# A nanobody against an archaeal elongation factor-like protein

The target is a translation elongation factor-like protein from a Candidatus Diapherotrites archaeon, possibly just one domain of it.

Target sequence: MDTENVVVEVGEVYNIKGIGIVIGAKIINGVLKPSMKASINGKNAIVRIIEDRGLKLLQARTGENVAVNLYGIERQDIQKGSQIEFT

Starting nanobody: EVQLVESGGGLVQAGGSLRLFCAASGFTVSDADMAWLRQAPGKRREWVALIYSDGSTKYADSVKDRFTISRDNAKNTVSLQMNSLKPEDTAIYFCARYIGPFQYLWGQGTQVTVSS

Predicted structure:
Amino acid sequence: MDTENVVVEVGEVYNIKGIGIVIGAKIINGVLKPSMKASINGKNAIVRIIEDRGLKLLQARTGENVAVNLYGIERQDIQKGSQIEFT
Amino acid sequence: EVQLVESGGGLVQAGGSLRLFCAASGFTVSDADMAWLRQAPGKRREWVALIYSDGSTKYADSVKDRFTISRDNAKNTVSLQMNSLKPEDTAIYFCARYIGPFQYLWGQGTQVTVSS
């Protein structure tokens, strides 16, 4: 696997006071890392923090379920059950 | 009422060891995902060690092999054994319970100061 593209499936979507938009994410393909970007509704969603039940992660691999804090979007831009491609 | 009370902090020389304790009330520690976090002066709070309800543990790279998180289910406590302490370990250490994405319930913290 040599692609930069990462696909996640969106679980619950939260707008958490003091933090912003957070999604539950199952990594479907690739390795998700902070600073990766996705185009969602013409907006540039940026991965800020990846967390596994309190553990701040440097990355999340295919098959893992994590919480992801996203910058640059609003709650209505993202839907539970959708797939997002990050680069 | 849920409470977390940390103890065991203090002043220690670099290279020394210290053991922190966290007494929990209002819930059973073995049913929870528990953590130690720390906050150094002027810095953001960072995670240090986690013990999940199933007993598995994770550590920040900066403390791996030097710190050990454990729990005593009979006393309903969580501990952090800190060995080979360095001045950069100086911080307020917080016991915490994970309650949701990016959310913890915290204790008041205990100061650890490592002098050179």
């Amino acid at each position: 696997m040599d692609t930069e593209n990462v696909v996640v499936e969106v679980g619950e979507v939260y707008n958490i006071k003091g933090i912003g938009i957070v999604i539950g994410a199952k990594i479907i393909n690739g390795v998700l890392k902070p600073s990766m970007k996705a185009s969602i509704n013409g907006k540039n969603a940026i991965v800020r923090i990846i967390e596994d039940r309190g553990l701040k992660l440097l990355q999340a691999r295919t098959g893992e379920n994590v919480a992801v804090n996203l910058y640059g979007i609003e709650r209505q831009d993202i839907q539970k059950g959708s797939q997002i491609e990050f680069t | 009422e849920v409470q977390l009370v940390e103890s065991g902090g203090g002043l220690v020389q670099a290279g020394g060891s210290l053991r922190l304790f966290c007494a929990a009330s209002g819930f059973t520690v073995s049913d929870a995902d528990m953590a130690w976090l720390r906050q150094a002066p002027g810095k953001r709070r960072e995670w240090v060690a986690l013990i999940y309800s199933d007993g598995s543990t994770k550590y920040a790279d900066s403390v791996k092999d030097r710190f050990t998180i454990s729990r005593d289910n009979a006393k309903n406590t969580v501990s952090l054994q800190m060995n080979s302490l360095k001045p950069e370990d100086t911080a307020i250490y917080f016991c915490a319970r994970y309650i949701g994405p990016f959310q913890y319930l915290w204790g008041q913290g205990t100061q650890v100061t490592v002098s050179s």

The site has two parts: a largely hydrophobic patch of strands, including target Y14, I19, V22, I49 and A67 alongside polar E51 and N69, and a loop from D52 to L55. The nanobody's CDR3 lies across both, while CDR2 and framework residue W47 meet the loop. Numbering is sequential along each chain, not by an antibody scheme.

All structures and binding outcomes here are computed predictions, not laboratory measurements. Each trial edits the reference, the best nanobody so far.

## CDR3 on the target strands

Problem: What do I99L and P101F do to the starting design? Binder I99 has no steady contact, while P101 rests on target Y14 and A67.

Solution: Predicted affinity is lower, and the variant has no reliable pose. Replacing rigid proline may disturb CDR3, but the two edits cannot be separated.

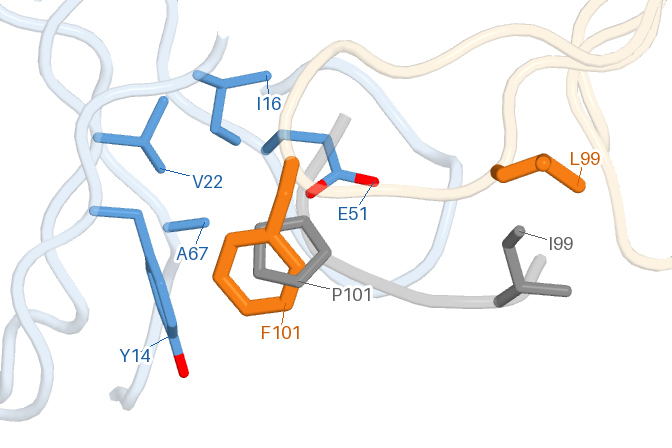
P101F and I99L near target Y14, V22 and A67, with old side chains gray, new ones orange and target residues blue. Throughout, dashed lines are the polar contacts of just the one model drawn; the description keeps to bonds found in a majority of the models.

Problem: How do I99L, G100F and F102L fare? Binder I99 and G100 make no lasting contact. F102 covers target I19, V22, I49, E51, A67 and N69, and its backbone hydrogen-bonds to E51.

Solution: This variant is predicted to bind more tightly and becomes the reference. L99 stays clear of the target, F100 meets target Y14 and A67, and L102 keeps I19, V22, E51 and the hydrogen bond. Binder P101 gains target I16 and V22, and Y98 gains E51. The new ring plausibly buries more hydrophobic surface, though no edit is isolated.

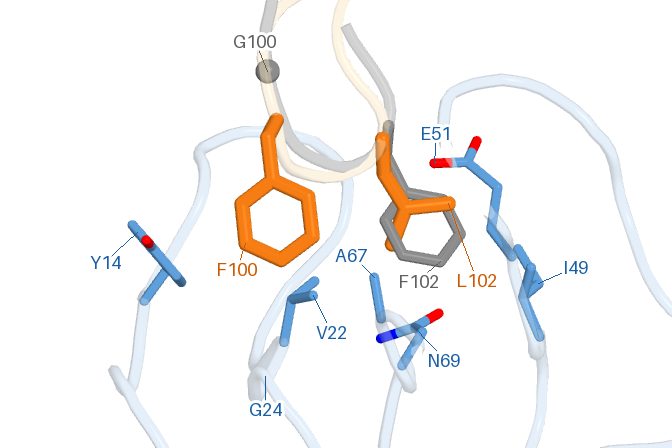
F102L and G100F beside target Y14, V22, E51 and A67.

Problem: What follows from L102I? Binder L102 touches target I19, V22 and E51, with a backbone hydrogen bond to E51.

Solution: Predicted affinity decreases, and no dependable pose emerges. Isoleucine is just as hydrophobic but branches next to the backbone, which may crowd that hydrogen bond.

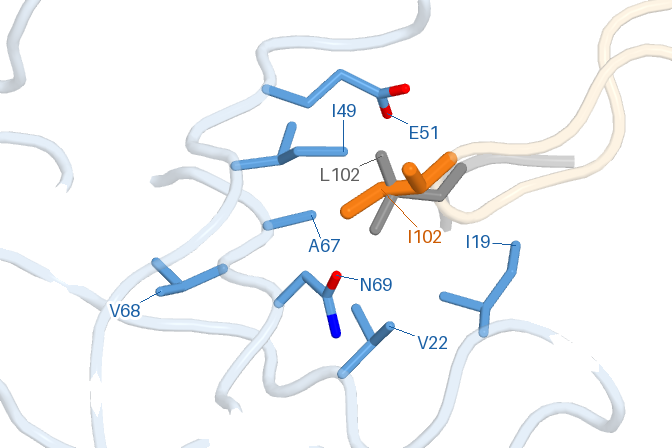
L102I among target I19, V22, I49 and E51.

## The target loop and neighboring CDR3 contacts

Problem: What happens with D33L and L50R? Binder D33, in CDR1, grazes target R53, and L50, in CDR2, leans on target L55.

Solution: The pair is predicted to be strongly deleterious, leaving the pose uncertain. It removes a negative charge near an arginine and puts a positive one against a leucine. Either could be responsible.

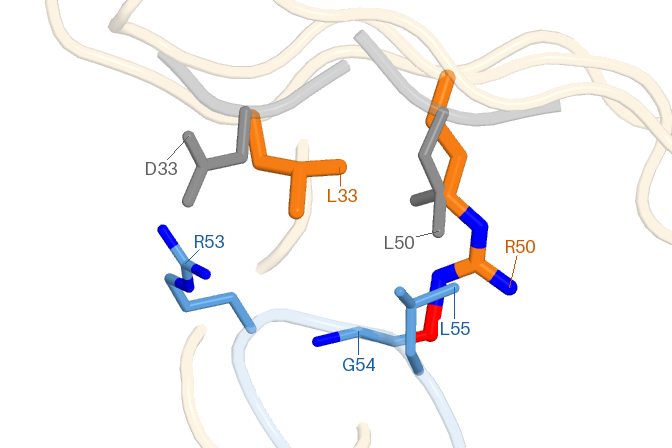
L50R and D33L by target R53, G54 and L55.

Problem: What do Y98F, L102F and Q103F bring? Binder Y98 hydrogen-bonds to target E51 and lies against E51, R53 and G54. L102 meets target I19, V22 and E51, and Q103 touches I16.

Solution: Predicted affinity is much lower, with no trustworthy pose. Losing the tyrosine hydroxyl could cost a hydrogen bond, but two other rings arrive at the same time.

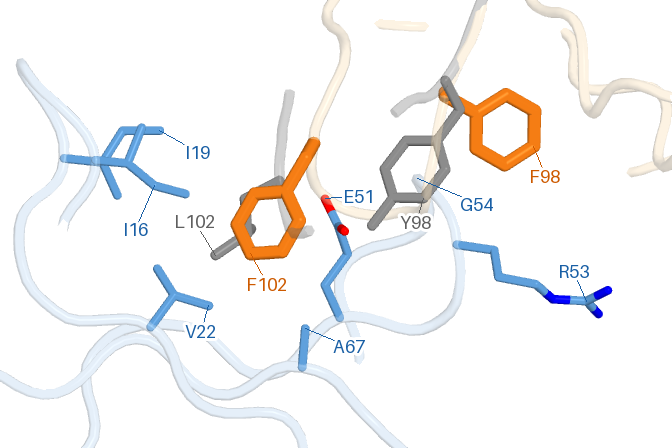
L102F and Y98F, overlaid on the earlier design's pose, with target V22, E51 and R53.

Problem: How does P101F fare alone? Binder P101 now sits against target Y14, I16 and V22.

Solution: The nanobody is predicted to bind far more weakly and cannot be placed with confidence. In this CDR3, proline's compact ring may fit the strands while steadying the backbone.

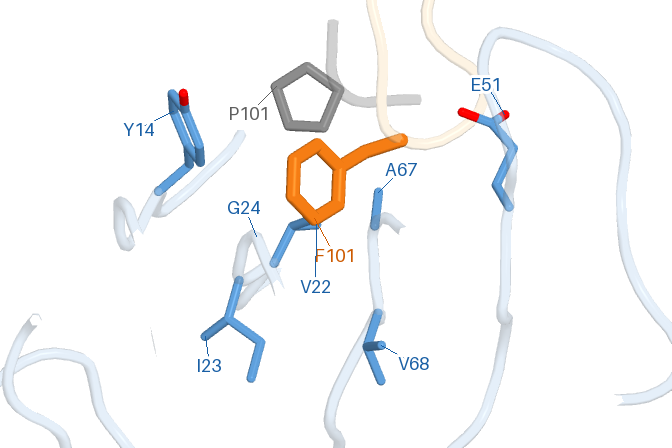
P101F, overlaid on the earlier design's pose, near target Y14, V22 and A67.

Problem: What comes of Y52R, P101G and Y104W? Binder Y52, in CDR2, rests on target R53, P101 contacts Y14, I16 and V22, and Y104 hydrogen-bonds to the backbone of target G54.

Solution: Predicted affinity decreases sharply, and the pose is unresolved. Repulsion between arginines, a floppier CDR3 and the loss of a hydroxyl are all possible causes.

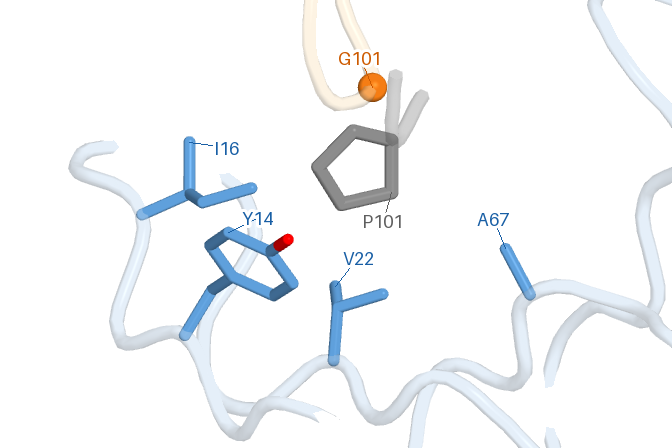
P101G, overlaid on the earlier design's pose, with target Y14, I16, V22 and A67.

Problem: What does Y98S do? Binder Y98 spans target E51, R53 and G54 and hydrogen-bonds to E51.

Solution: This edit is predicted to be highly deleterious, with no convincing pose. Serine keeps a hydroxyl, but it is probably too short to reach E51 or cover the loop.

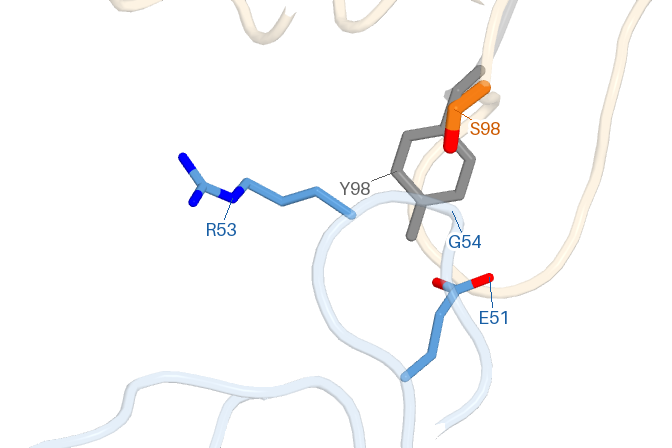
Y98S facing target E51, R53 and G54.

Problem: How do Y98F, P101R and L102F combine? Binder Y98 hydrogen-bonds to target E51, P101 contacts Y14, I16 and V22, and L102 contacts I19, V22 and E51.

Solution: Predicted affinity is far lower, and no pose is reliable. Arginine seems ill suited to this hydrophobic surface, although the missing hydroxyl or the larger residue at 102 could also matter.

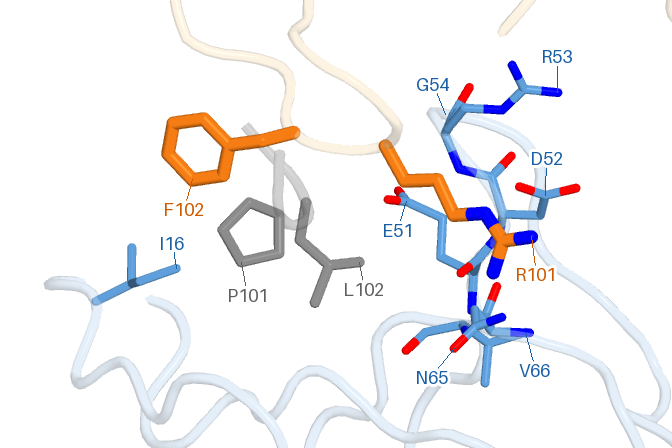
P101R and L102F, overlaid on the earlier design's pose, near target I16, E51 and R53.

## The hydrophobic patch and target L55

Problem: What is the effect of L102M? Binder L102 reaches target I19, V22 and E51, and hydrogen-bonds to E51 through its backbone.

Solution: Predicted affinity increases, making this the reference. M102 keeps those contacts and adds target I49, A67, V68 and N69, although binder Y104 loses its hydrogen bond to target G54. The long, flexible side chain probably fills the patch more completely than leucine.

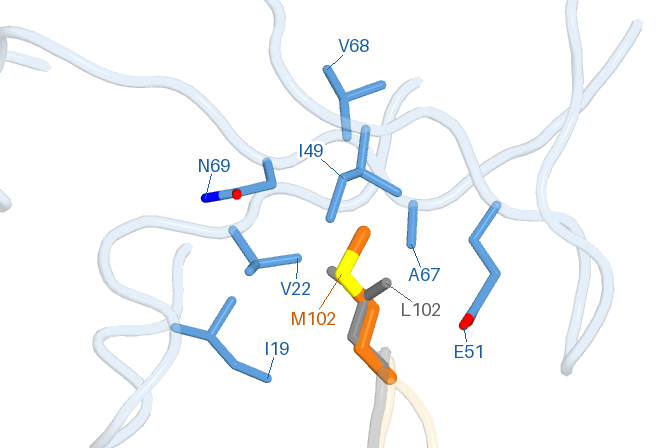
L102M among target I19, V22, I49, A67 and V68.

Problem: What happens with L50S, K58R and P101Y? Binder L50 and K58, both in CDR2, flank target L55, while P101 touches Y14, I16 and V22.

Solution: The variant is predicted to bind much more weakly, and its placement is uncertain. Serine offers L55 little hydrophobic cover and tyrosine may reshape CDR3, but no single edit can be blamed.

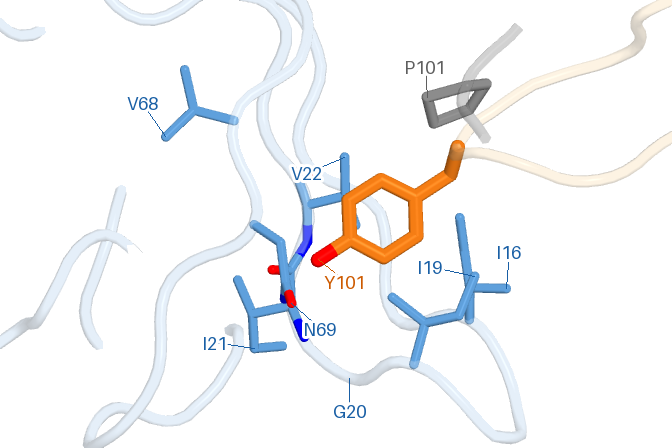
P101Y, overlaid on the earlier design's pose, by target I16, I19 and V22.

Problem: What do L50F and F100Y change? Binder L50 contacts target L55, and F100 lies on target Y14 and A67.

Solution: Together they are predicted to be beneficial, and both enter the reference. F50 covers target G54 as well as L55, and Y100 keeps the same partners. A flat ring may settle well over glycine, which leaves its backbone exposed. The contacts reveal no role for the new hydroxyl.

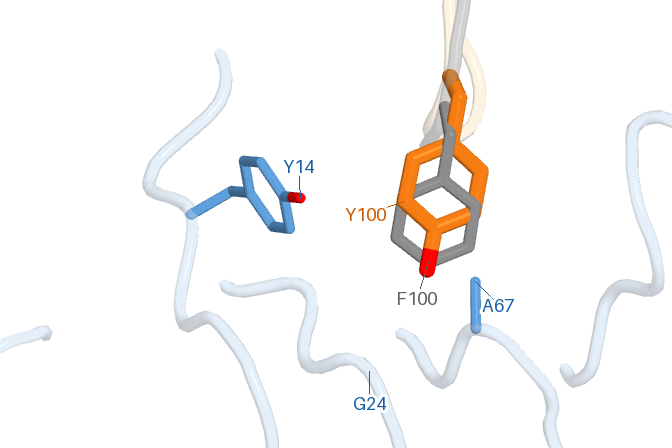
F100Y beside target Y14, G24 and A67.

## The CDR3 tip and its CDR2 support

Problem: How do F50L and M102F fare? Binder F50 covers target G54 and L55, and M102 spans the patch from target I19 to N69.

Solution: Predicted affinity is much lower. L50 loses target G54, while F102 loses A67 and V68 but keeps the backbone bond to E51. Packing thins in both places, so this trial alone cannot assign the cost.

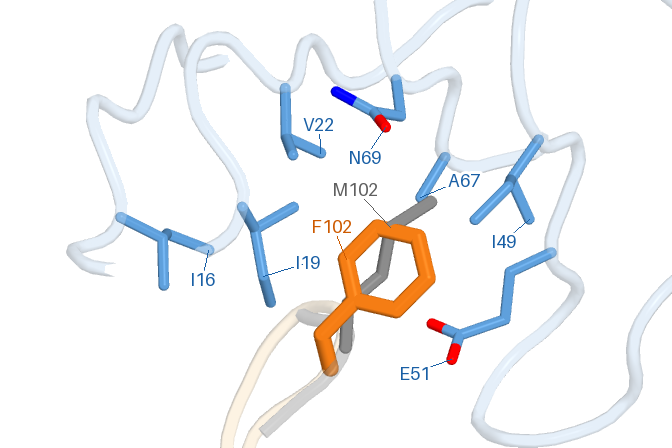
M102F with target I19, V22, I49, E51 and N69.

Problem: What about Y100F with M102F? Binder Y100 rests on target Y14 and A67, next to M102 in the patch.

Solution: This pair is predicted to bind more weakly. F100 adds target G24, and F102 keeps all of methionine's partners except V68. Such small contact changes do not explain the drop.

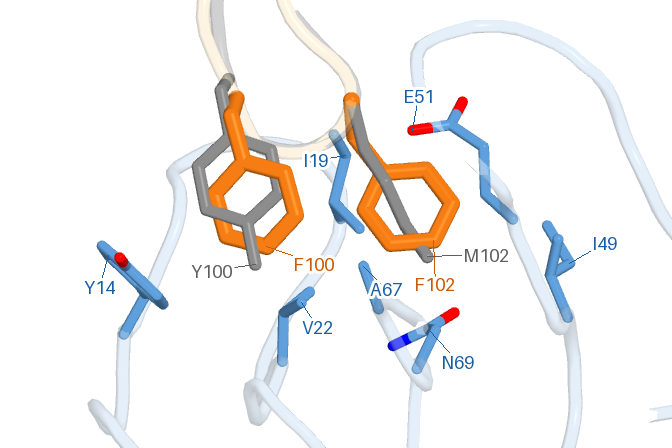
M102F and Y100F near target Y14, V22, E51 and A67.

Problem: What results from Y100F, P101F and M102F? Binder Y100 touches target Y14 and A67, P101 touches Y14, I16 and V22, and M102 occupies the patch.

Solution: The combination is predicted to be roughly neutral, so the reference stays. F101 takes over most of the patch and forms a backbone bond to target E51. F102 keeps its own bond and moves toward target G54, L55 and K56. CDR3 appears to find an alternative fit.

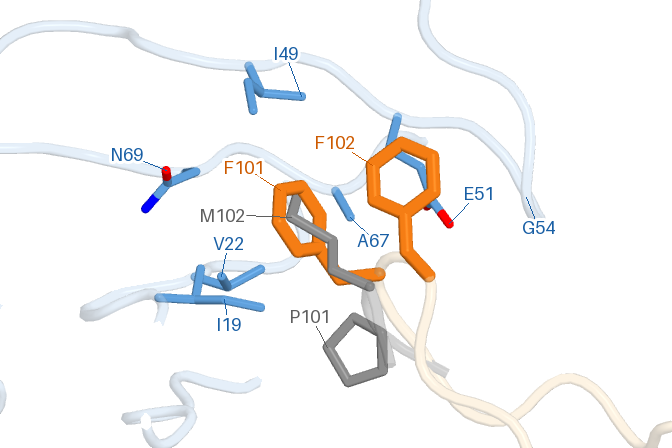
M102F and P101F with target V22, I49, E51 and G54.

Problem: What does M102F do by itself? Binder M102 contacts target I19, V22, I49, E51, A67, V68 and N69.

Solution: Predicted affinity is about unchanged, and methionine is kept. F102 loses target I19 and V68 but holds the rest, including the backbone bond, so either large side chain seems to suit the patch. This points to F50L and Y100F as the costly edits in their pairings with M102F.

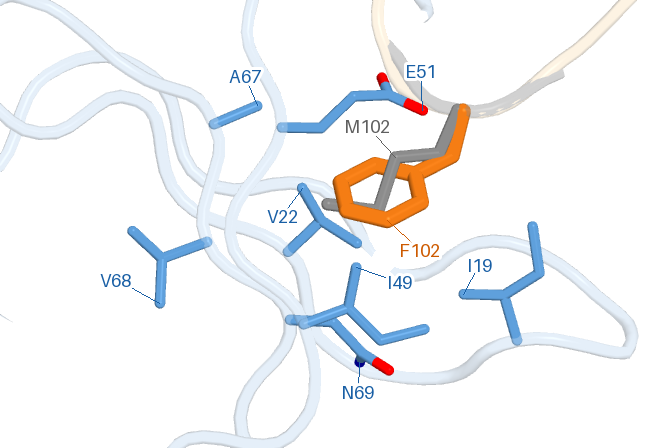
M102F among target I19, V22, I49, A67 and N69.

Problem: How does P101F behave beside M102? Binder P101 lies against target Y14, I16 and V22.

Solution: Predicted affinity decreases steeply, and the pose shifts. F101 claims the patch and the backbone bond to target E51, while Y100 gains V22, I23 and G24. Binder F50 loses target G54 and L55, and Y52 loses its hydrogen bond to the R53 backbone. The new fit apparently pulls CDR2 off the loop, a cost the three-phenylalanine variant may offset by reaching that loop with F102.

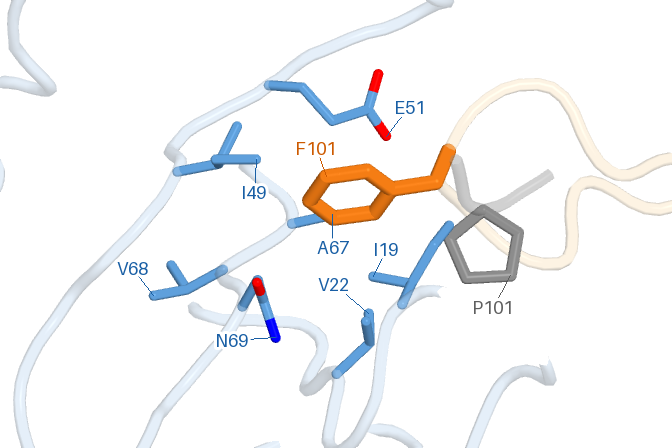
P101F among target I19, V22, I49, E51 and A67.

Problem: What follows from Y98N, Y100F and P101Y? Binder Y98 hydrogen-bonds to target E51 and the G54 backbone, Y100 contacts Y14 and A67, and P101 contacts Y14, I16 and V22.

Solution: The set is predicted to be strongly deleterious, with no credible pose. Asparagine probably lacks tyrosine's reach, but the other edits may contribute.

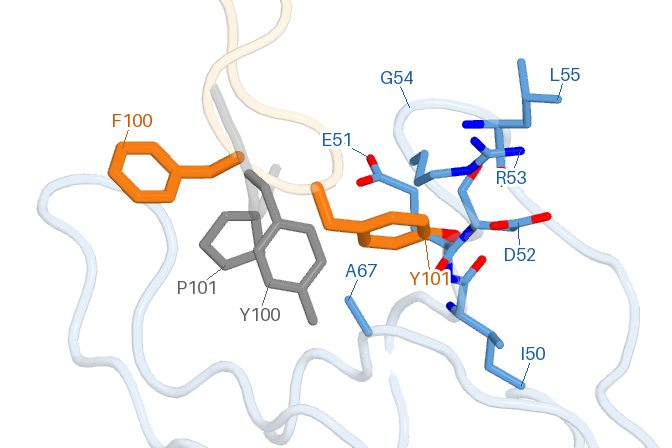
Y100F and P101Y, overlaid on the earlier design's pose, near target E51, R53 and A67.

## What the target wants

The best design carries L50F, I99L, G100Y and F102M. It is predicted to bind far more tightly than the start, with moderate confidence in the modelled interface.

Final nanobody: EVQLVESGGGLVQAGGSLRLFCAASGFTVSDADMAWLRQAPGKRREWVAFIYSDGSTKYADSVKDRFTISRDNAKNTVSLQMNSLKPEDTAIYFCARYLYPMQYLWGQGTQVTVSS

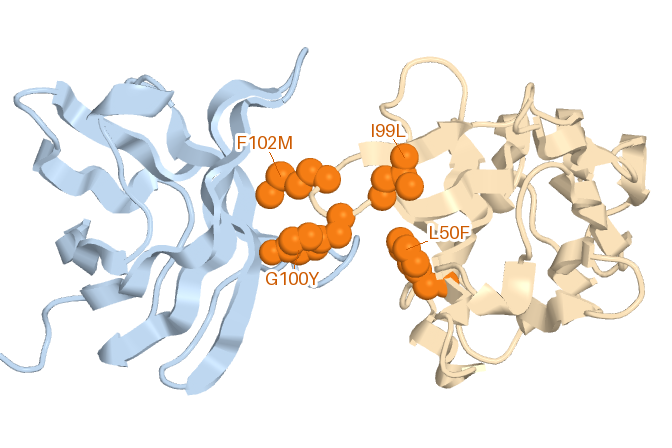
The final complex, target pale blue and binder pale orange, with side chains that differ from the start as orange spheres.

On the strands, the predictions favor a large hydrophobic side chain at binder position 102, with its backbone hydrogen-bonded to target E51. Methionine and phenylalanine do about equally well, leucine trails methionine, and isoleucine trails leucine. Position 100 favors an aromatic ring on target Y14 and A67, with tyrosine apparently ahead. Proline is the safest choice at 101, where a substitute holds level only in the run of three phenylalanines.

At the target loop, the predictions favor tyrosine at binder 98, whose ring and hydroxyl bridge E51, R53 and G54, and phenylalanine at 50, over G54 and L55. Binder W47 and K58 also flank target L55, and Y52 holds R53.

They argue against shortening Y98, branching next to the backbone at 102, and adding bulk at 101 alone. Polar or charged residues at 50 also look unfavorable, though these appear only alongside other edits.